Designing a minibinder for acyl carrier protein

The target is acyl carrier protein from Pseudomonadota, a small protein that carries growing acyl chains between enzymes. Its sequence is: MAARIRELIGSRKLVPVAVDQIDVDADLYELGMTSFASVQLMLALEEAFDIEFPERMLNRKTFATLAAIDRSVAELTGGRA

The binder is a helical protein of 69 residues, starting as: SRLEREIAVLDEYYEELKVRAKEVKEKAERADSSEERREAIKKAARQVERLMIGTVAFRREDAEELAAQ

This is the structural model for those sequences.
């Protein structure tokens, strides 16, 4: 899942750094991801994983780190089920 | 200025909508049946809706963050 998320960020150039160098806990907004890039990431994730982020997740905290994105996608793809 | 930056963001959103609208038209023109065409249009409309929802949510959060400074 994390590798797929890195690919989506890299292929769409959502951050100005090499995605292989991004620590899973690094703040993507401090690395240069903009709010519009967050919207593009949301759309890419929804399409790639066939999910829809609920309103409670549409905030910077959800997309701030690769770890946070991975947790949210896992929850939305049915985690336990 | 702040206004100029907000106008630039709206321009990016508008251009994205135009690209998606063009894709919808092309997919509908290539569809072999009216049901296939209808499904392609529904999917594209949903994606535009998701784009709008996300854009509003993050712009609202940006405004709240600025007000807290």
């Amino acid at each position: 899942m994390a590798a797929r998320i890195r690919e989506l960020i890299g292929s769409r150039k959502l951050v100005p750094v090499a995605v292989d160098q991004i620590d899973v806990d690094a703040d993507l907004y401090e690395l240069g991801m903009t709010s519009f890039a967050s919207v593009q990431l949301m759309l890419a994730l929804e399409e790639a994983f066939d999910i829809e982020f609920p309103e409670r997740m549409l905030n910077r905290k959800t997309f701030a780190t690769l770890a946070a994105i991975d947790r949210s996608v896992a929850e939305l793809t049915g985690g336990r089920a | 200025s702040r206004l100029e930056r907000e106008i630039a963001v709206l321009d990016e959103y508008y251009e994205e909508l135009k690209v998606r609208a063009k894709e919808v038209k092309e997919k509908a023109e290539r569809a072999d049946s009216s049901e296939e065409r209808r499904e392609a249009i529904k999917k594209a409309a949903r994606q535009v809706e998701r784009l709008m929802i996300g854009t509003v949510a993050f712009r609202r959060e940006d405004a709240e963050e600025l007000a807290a400074q």

The site is mostly helical. It includes the target's hydrophobic Phe36, Val39, Met42 and Leu43, its acidic Glu46, Glu47, Glu52 and Glu55, its Ser35, and a stretch from Leu58 to Arg60. Every structure and outcome here comes from a model's prediction, not from an experiment. Each variant makes swaps in the binder and is compared with the current lead, the best design so far.

Variant 1. Binder Ala57 rests on target Leu58, while binder Gln47 and Gly54 only graze the site. What does Q47R/G54A/A57V do? Prediction: It is expected to hurt, and the starting design remains the current lead. No reliable pose emerges. All three swaps add bulk, so crowding is possible, but none can be singled out.

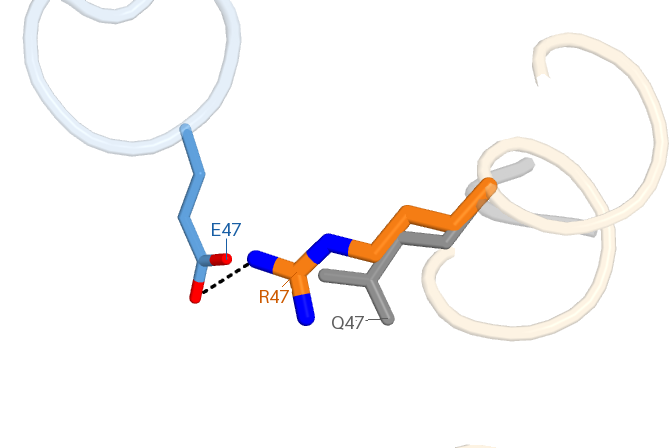
Q47R is shown by target Glu47, with the old side chain gray, the new one orange and the target blue. In every panel, a dashed line is a polar contact in that particular model; a bond that most other predictions lack is treated as absent in the text.

Variant 2. Binder Asp62 hydrogen-bonds to target Ser35 and pairs with target Arg60, while binder Ile41 and Glu49 make no lasting contact. How does I41V/E49R/D62Y fare? Prediction: A large predicted gain makes this the current lead. Binder Tyr62 lies against the same two target residues, and binder Arg49 forms a salt bridge with target Glu52. The binder's Glu6 and Leu10 now reach target Ser35, while its Val41 makes no steady contact. Better packing or charge matching could be responsible.

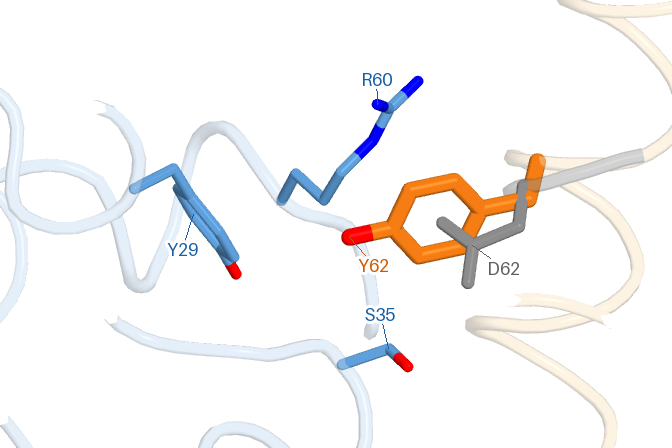
D62Y is shown with target Tyr29, Ser35 and Arg60.

Variant 3. In the current lead, binder Glu12 has no steady partner on the target. What follows from E12S? Prediction: The swap is computed to be strongly unfavorable, and the binder cannot be placed with confidence. The contacts do not explain this, though serine's lower helix propensity might play a part.

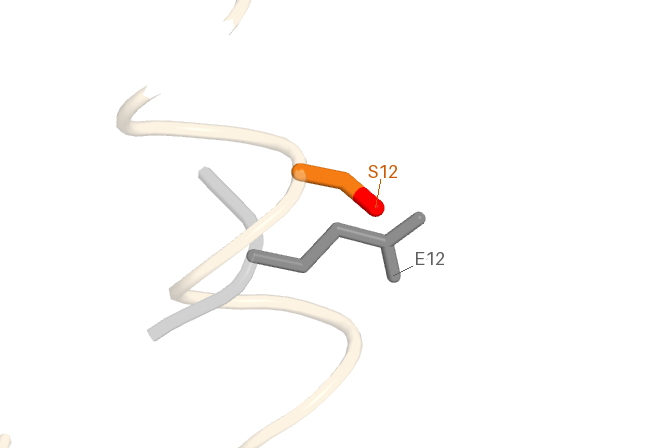
E12S is shown, with no target residue near enough to draw.

Variant 4. Binder Glu6 and Leu10 touch target Ser35, the former through hydrogen bonds, and binder Glu61 engages target Asn59 and Arg60. What about E6L/L10Q/E61N? Prediction: It is predicted to weaken binding greatly. The pose shifts, binder Leu6 and Gln10 lose touch, and binder Asn61 bonds to the backbone of target Leu58. Leucine's side chain cannot hydrogen-bond and asparagine is uncharged, so several polar anchors may have gone together.

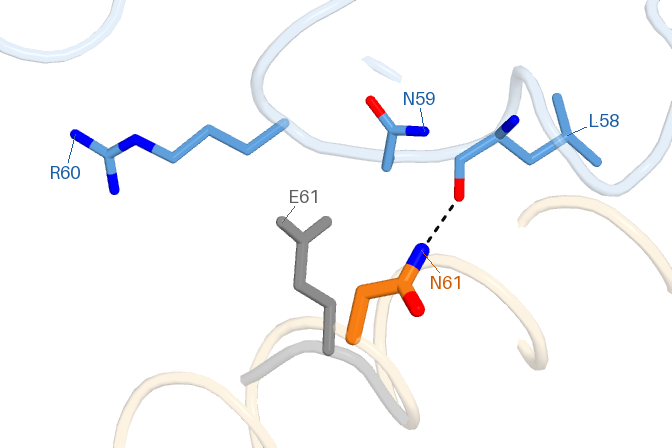
E61N is shown with target Leu58, Asn59 and Arg60.

Variant 5. Binder Arg50 forms salt bridges with target Glu46 and Glu52 and hydrogen-bonds to the backbone of target Phe53. What does R50S do? Prediction: The result is a large predicted loss, with no dependable pose. Serine probably lacks both the reach and the charge to engage this acidic patch.

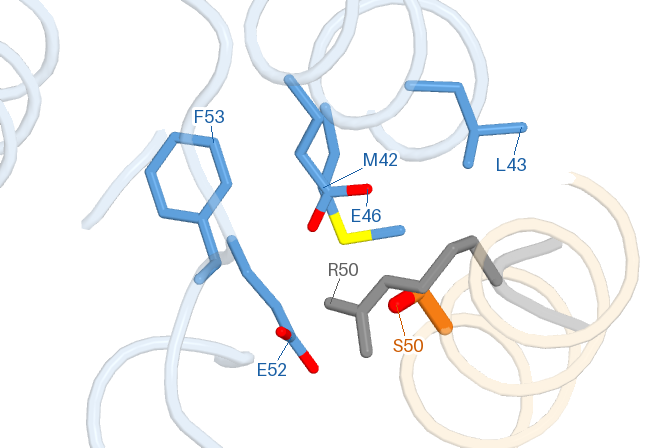
R50S is shown with target Glu46, Glu52 and Phe53.

Variant 6. Binder Lys27 has no steady contact, binder Lys43 brushes target Glu47, and binder Arg50 sits in the acidic patch. How does K27M/K43R/R50S compare? Prediction: It is expected to hurt badly, and the pose is again uncertain. R50S alone had a similar effect, and the added swaps show no sign of rescuing it.

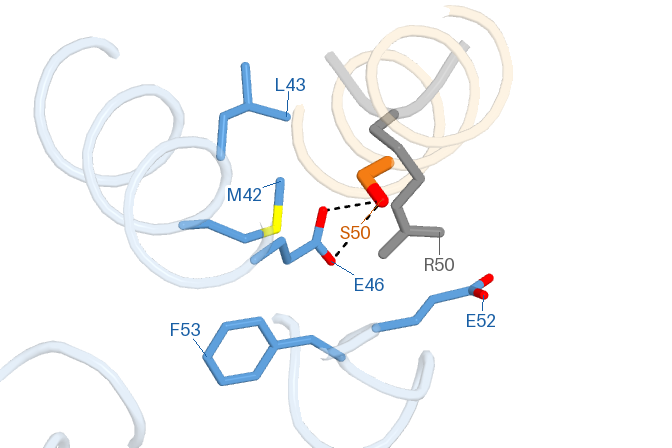
R50S is shown among target Met42, Leu43, Glu46, Glu52 and Phe53.

Variant 7. Binder Lys25 makes no lasting contact with the target. What happens with K25R? Prediction: Binding is predicted to weaken sharply. Binder Arg25 keeps the charge and also finds no partner, so the contacts leave this result unexplained.

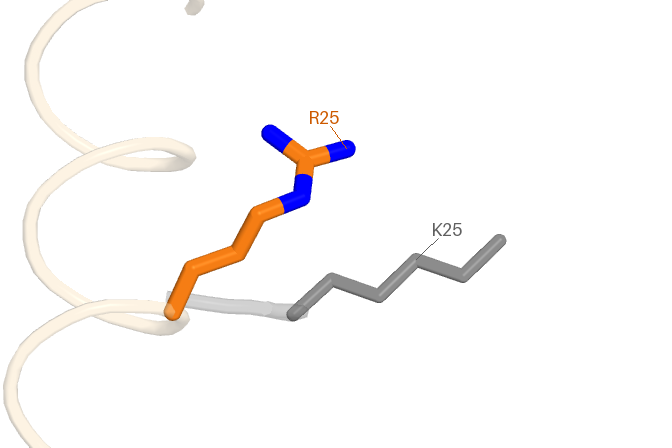
K25R is shown with the old binder laid onto the new pose and no target residue close enough to draw.

Variant 8. Binder Tyr62 lies against target Ser35 and Arg60. What does Y62L do? Prediction: The swap is computed to be favorable, and this variant becomes the current lead. Binder Leu62 keeps the contact with target Ser35. Binder Glu6 now meets target Thr34, and binder Val9 and Leu10 settle on target Phe36, although binder Leu51 leaves target Val39. A compact nonpolar side chain may let the binder's first helix sit closer.

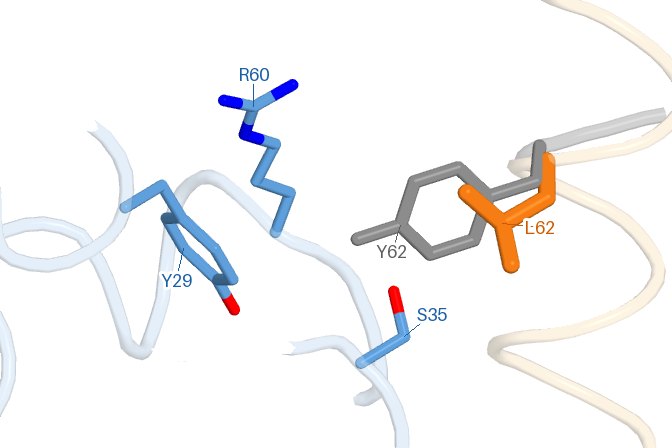
Y62L is shown with target Tyr29, Ser35 and Arg60.

Variant 9. Binder Arg37 has no steady partner, binder Lys43 skims target Glu47, and binder Arg50 bridges target Glu46 and Glu52. What comes of R37E/K43R/R50N? Prediction: It brings a large predicted loss. Binder Asn50 keeps the backbone bond to target Phe53 but neither salt bridge. Binder Arg43 pairs with target Asp50, and new packing appears elsewhere. The lost bridges and a more negative binder may outweigh these additions.

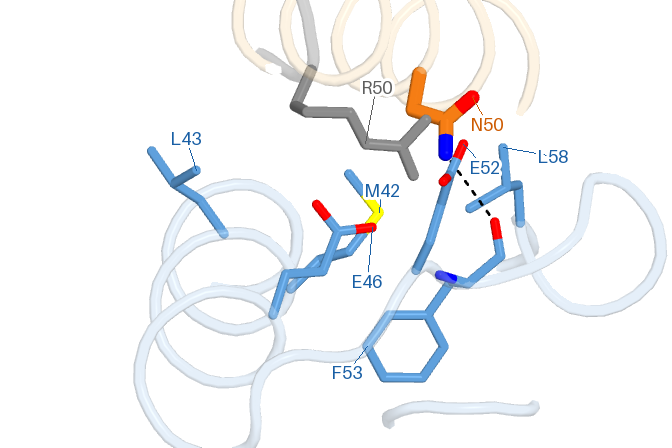
R50N is shown with target Glu46, Glu52, Phe53 and Leu58.

Variant 10. Binder Arg49 forms a salt bridge with target Glu52. How does R49H fare? Prediction: Little change is expected, and the current lead stays. Binder His49 has no steady contact, and binder Arg46 loses its bridge to target Glu46. These links may be dispensable because binder Arg50 still engages both glutamates.

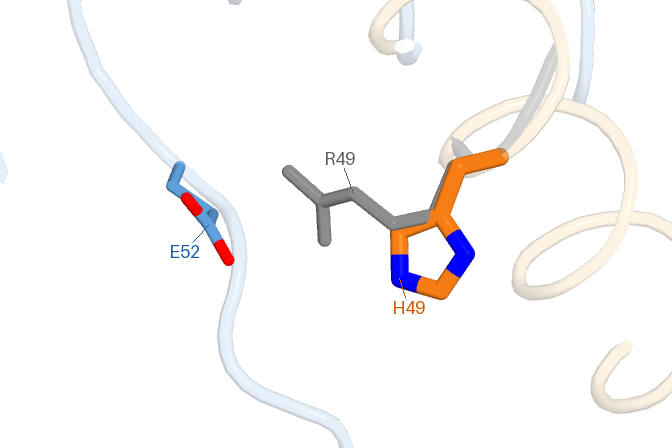
R49H is shown with target Glu52.

Variant 11. Binder Leu10 touches target Ser35 and Phe36, binder Leu51 rests on target Leu43, and binder Thr55 just reaches target Val39. What about L10Y/L51Y/T55W? Prediction: The combination is computed to be highly unfavorable. Binder Tyr51 contacts target Val39, Gln40 and Leu43, and binder Trp55 meets target Phe36. However, binder Tyr10 loses contact, and binder Glu6 lets go of target Thr34 and the Ser35 backbone. The larger rings may wedge the first helix away.

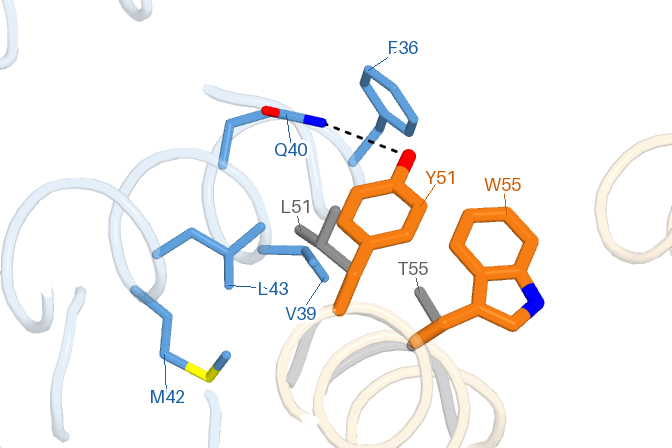
L51Y/T55W is shown with target Phe36, Val39, Gln40 and Leu43.

Variant 12. Binder Glu6 bonds to target Ser35, binder Gly54 grazes target Val39, Met42 and Leu58, and binder Ala57 sits on that same leucine. What does E6H/G54H/A57Y do? Prediction: It is expected to hurt severely, and no trustworthy pose results. As in variant 1, binder positions 54 and 57 may lack room, though removing Glu6 could also matter.

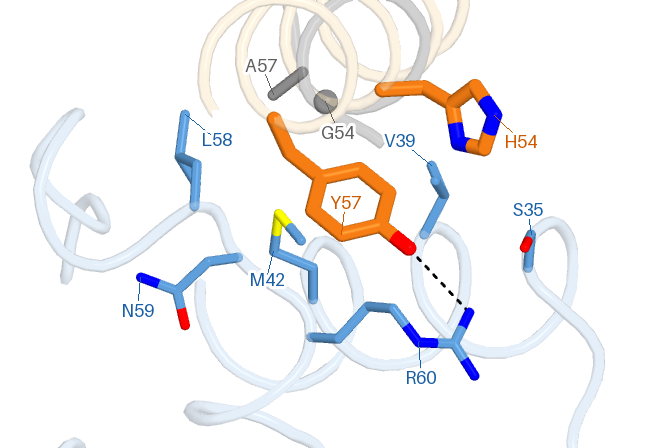
G54H/A57Y is shown with target Val39, Met42 and Leu58.

Variant 13. Binder Arg50 links target Glu46, Glu52 and the Phe53 backbone. What does R50N do alone? Prediction: It is predicted to weaken binding. Binder Asn50 hydrogen-bonds to target Glu46 and the Phe53 backbone but forms no salt bridge. Neutral hydrogen bonds seem to replace only part of what arginine provides.

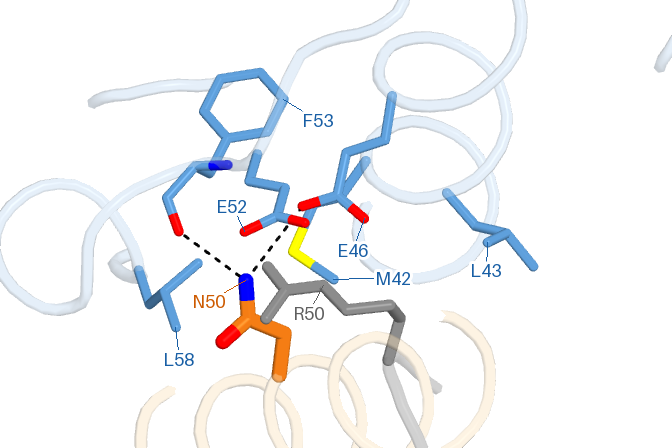
R50N is shown among target Met42, Leu43, Glu46, Glu52 and Phe53.

Variant 14. Binder Arg49 pairs with target Glu52. What happens when R49E restores the starting residue? Prediction: Computed binding is about the same, so the current lead keeps Arg49. Its bridge disappears in the variant, and binder Arg46 and Arg50 each lose one too. This suggests E49R contributed little to variant 2, although I41V and D62Y remain unseparated.

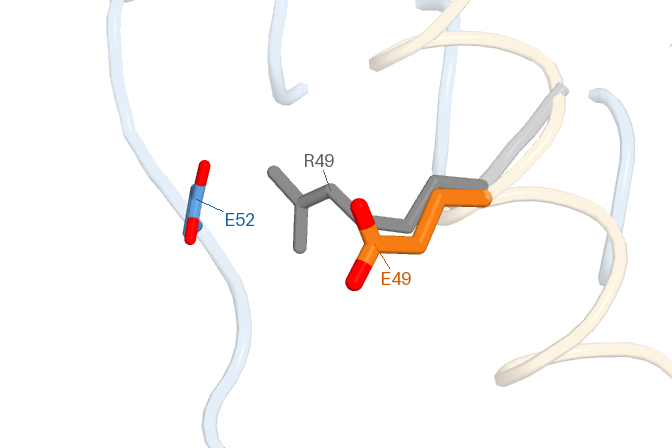
R49E is shown with target Glu52.

Variant 15. Binder Glu6 engages target Thr34 and Ser35. Binder Gln47 bonds to target Glu47 and, like binder Leu51, leans on target Leu43. How does E6N/Q47M/L51F compare? Prediction: There is a large predicted loss. Binder Phe51 spreads across target Phe36, Val39, Gln40 and Leu43, but binder Asn6 disengages and binder Met47 makes only faint contact. The added packing may not repay the lost hydrogen bonds and a looser first helix.

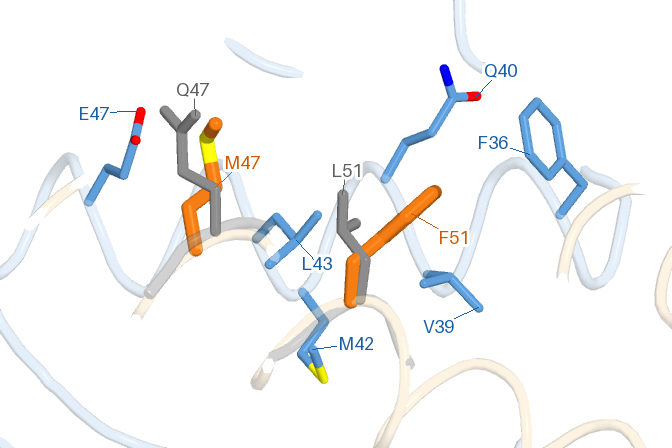
Q47M/L51F is shown with target Phe36, Val39, Gln40, Leu43 and Glu47.

Variant 16. Binder Arg46 forms salt bridges with target Glu46 and Glu52. What follows from R46H? Prediction: The swap is computed to be roughly neutral and is not kept. Binder His46 only brushes target Glu52, and binder Arg49 loses its bridge. Binder Arg50 probably does most of the work at this patch.

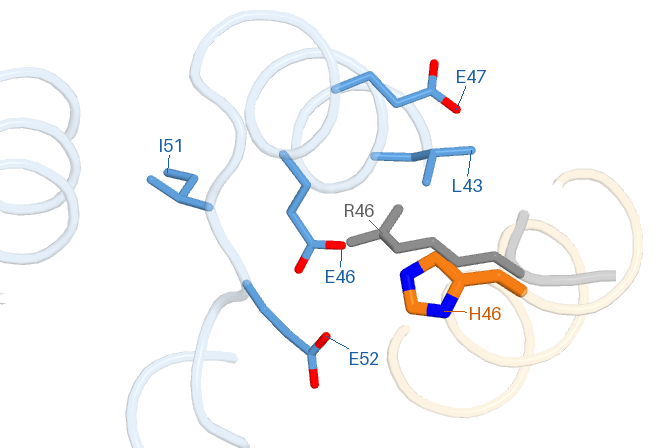
R46H is shown with target Glu46, Glu47 and Glu52.

Variant 17. Binder Val9 touches target Phe36, binder Arg50 bridges target Glu46 and Glu52, and the binder's own Arg60 pairs with target Glu55. What does V9K/R50M/R60E do? Prediction: It is predicted to weaken binding markedly, leaving no reliable pose. Each swap could contribute, by putting a charge beside a ring, a neutral chain in the acidic patch, or one acid opposite another.

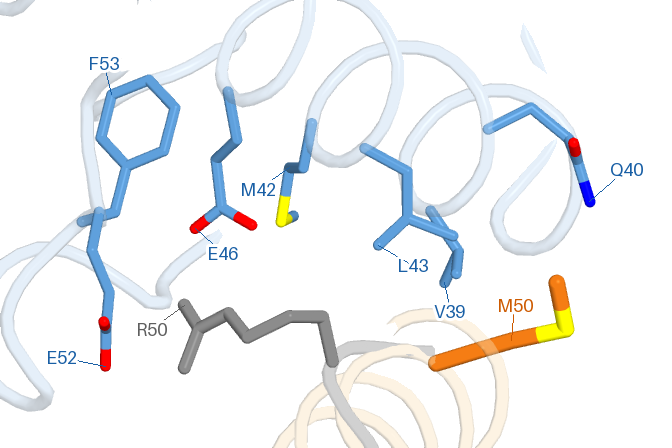
R50M is shown with target Glu46, Glu52 and Phe53.

The best design overall is variant 8, which carries I41V/E49R/D62L and shows a large predicted gain over the start. Its modelled interface is confident, and its sequence is: SRLEREIAVLDEYYEELKVRAKEVKEKAERADSSEERREAVKKAARQVRRLMIGTVAFRRELAEELAAQ

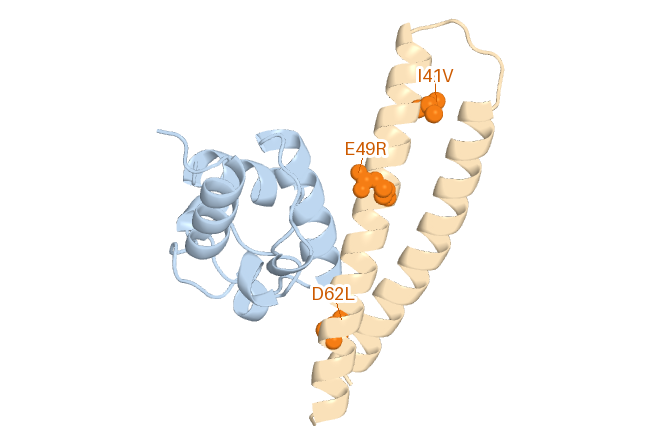
The final complex is shown with the target pale blue, the binder pale orange and the side chains that differ from the start as orange spheres.

The predictions favor arginine at binder position 50, long and positive enough to span target Glu46, Glu52 and the Phe53 backbone. Binder positions 46 and 49 are more tolerant. At binder position 62, beside target Ser35, leucine is preferred to tyrosine.

In the modelled interface, the binder's Glu6 hydrogen-bonds to target Ser35, its Val9, Leu10 and Tyr13 cover target Phe36, and its Glu61 and Glu65 engage target Arg60. Binder Phe58, never swapped, nestles among target Val39, Leu58 and Phe63.

Evidence from combined swaps is less certain, but it favors keeping binder Glu6, the leucines at 10 and 51, and small residues at 54 and 57. It argues against adding bulky rings over the hydrophobic surface or removing the binder's central positive charge. Even binder Glu12 and Lys25 are best kept, since swaps without steady target contact can still bring large predicted losses.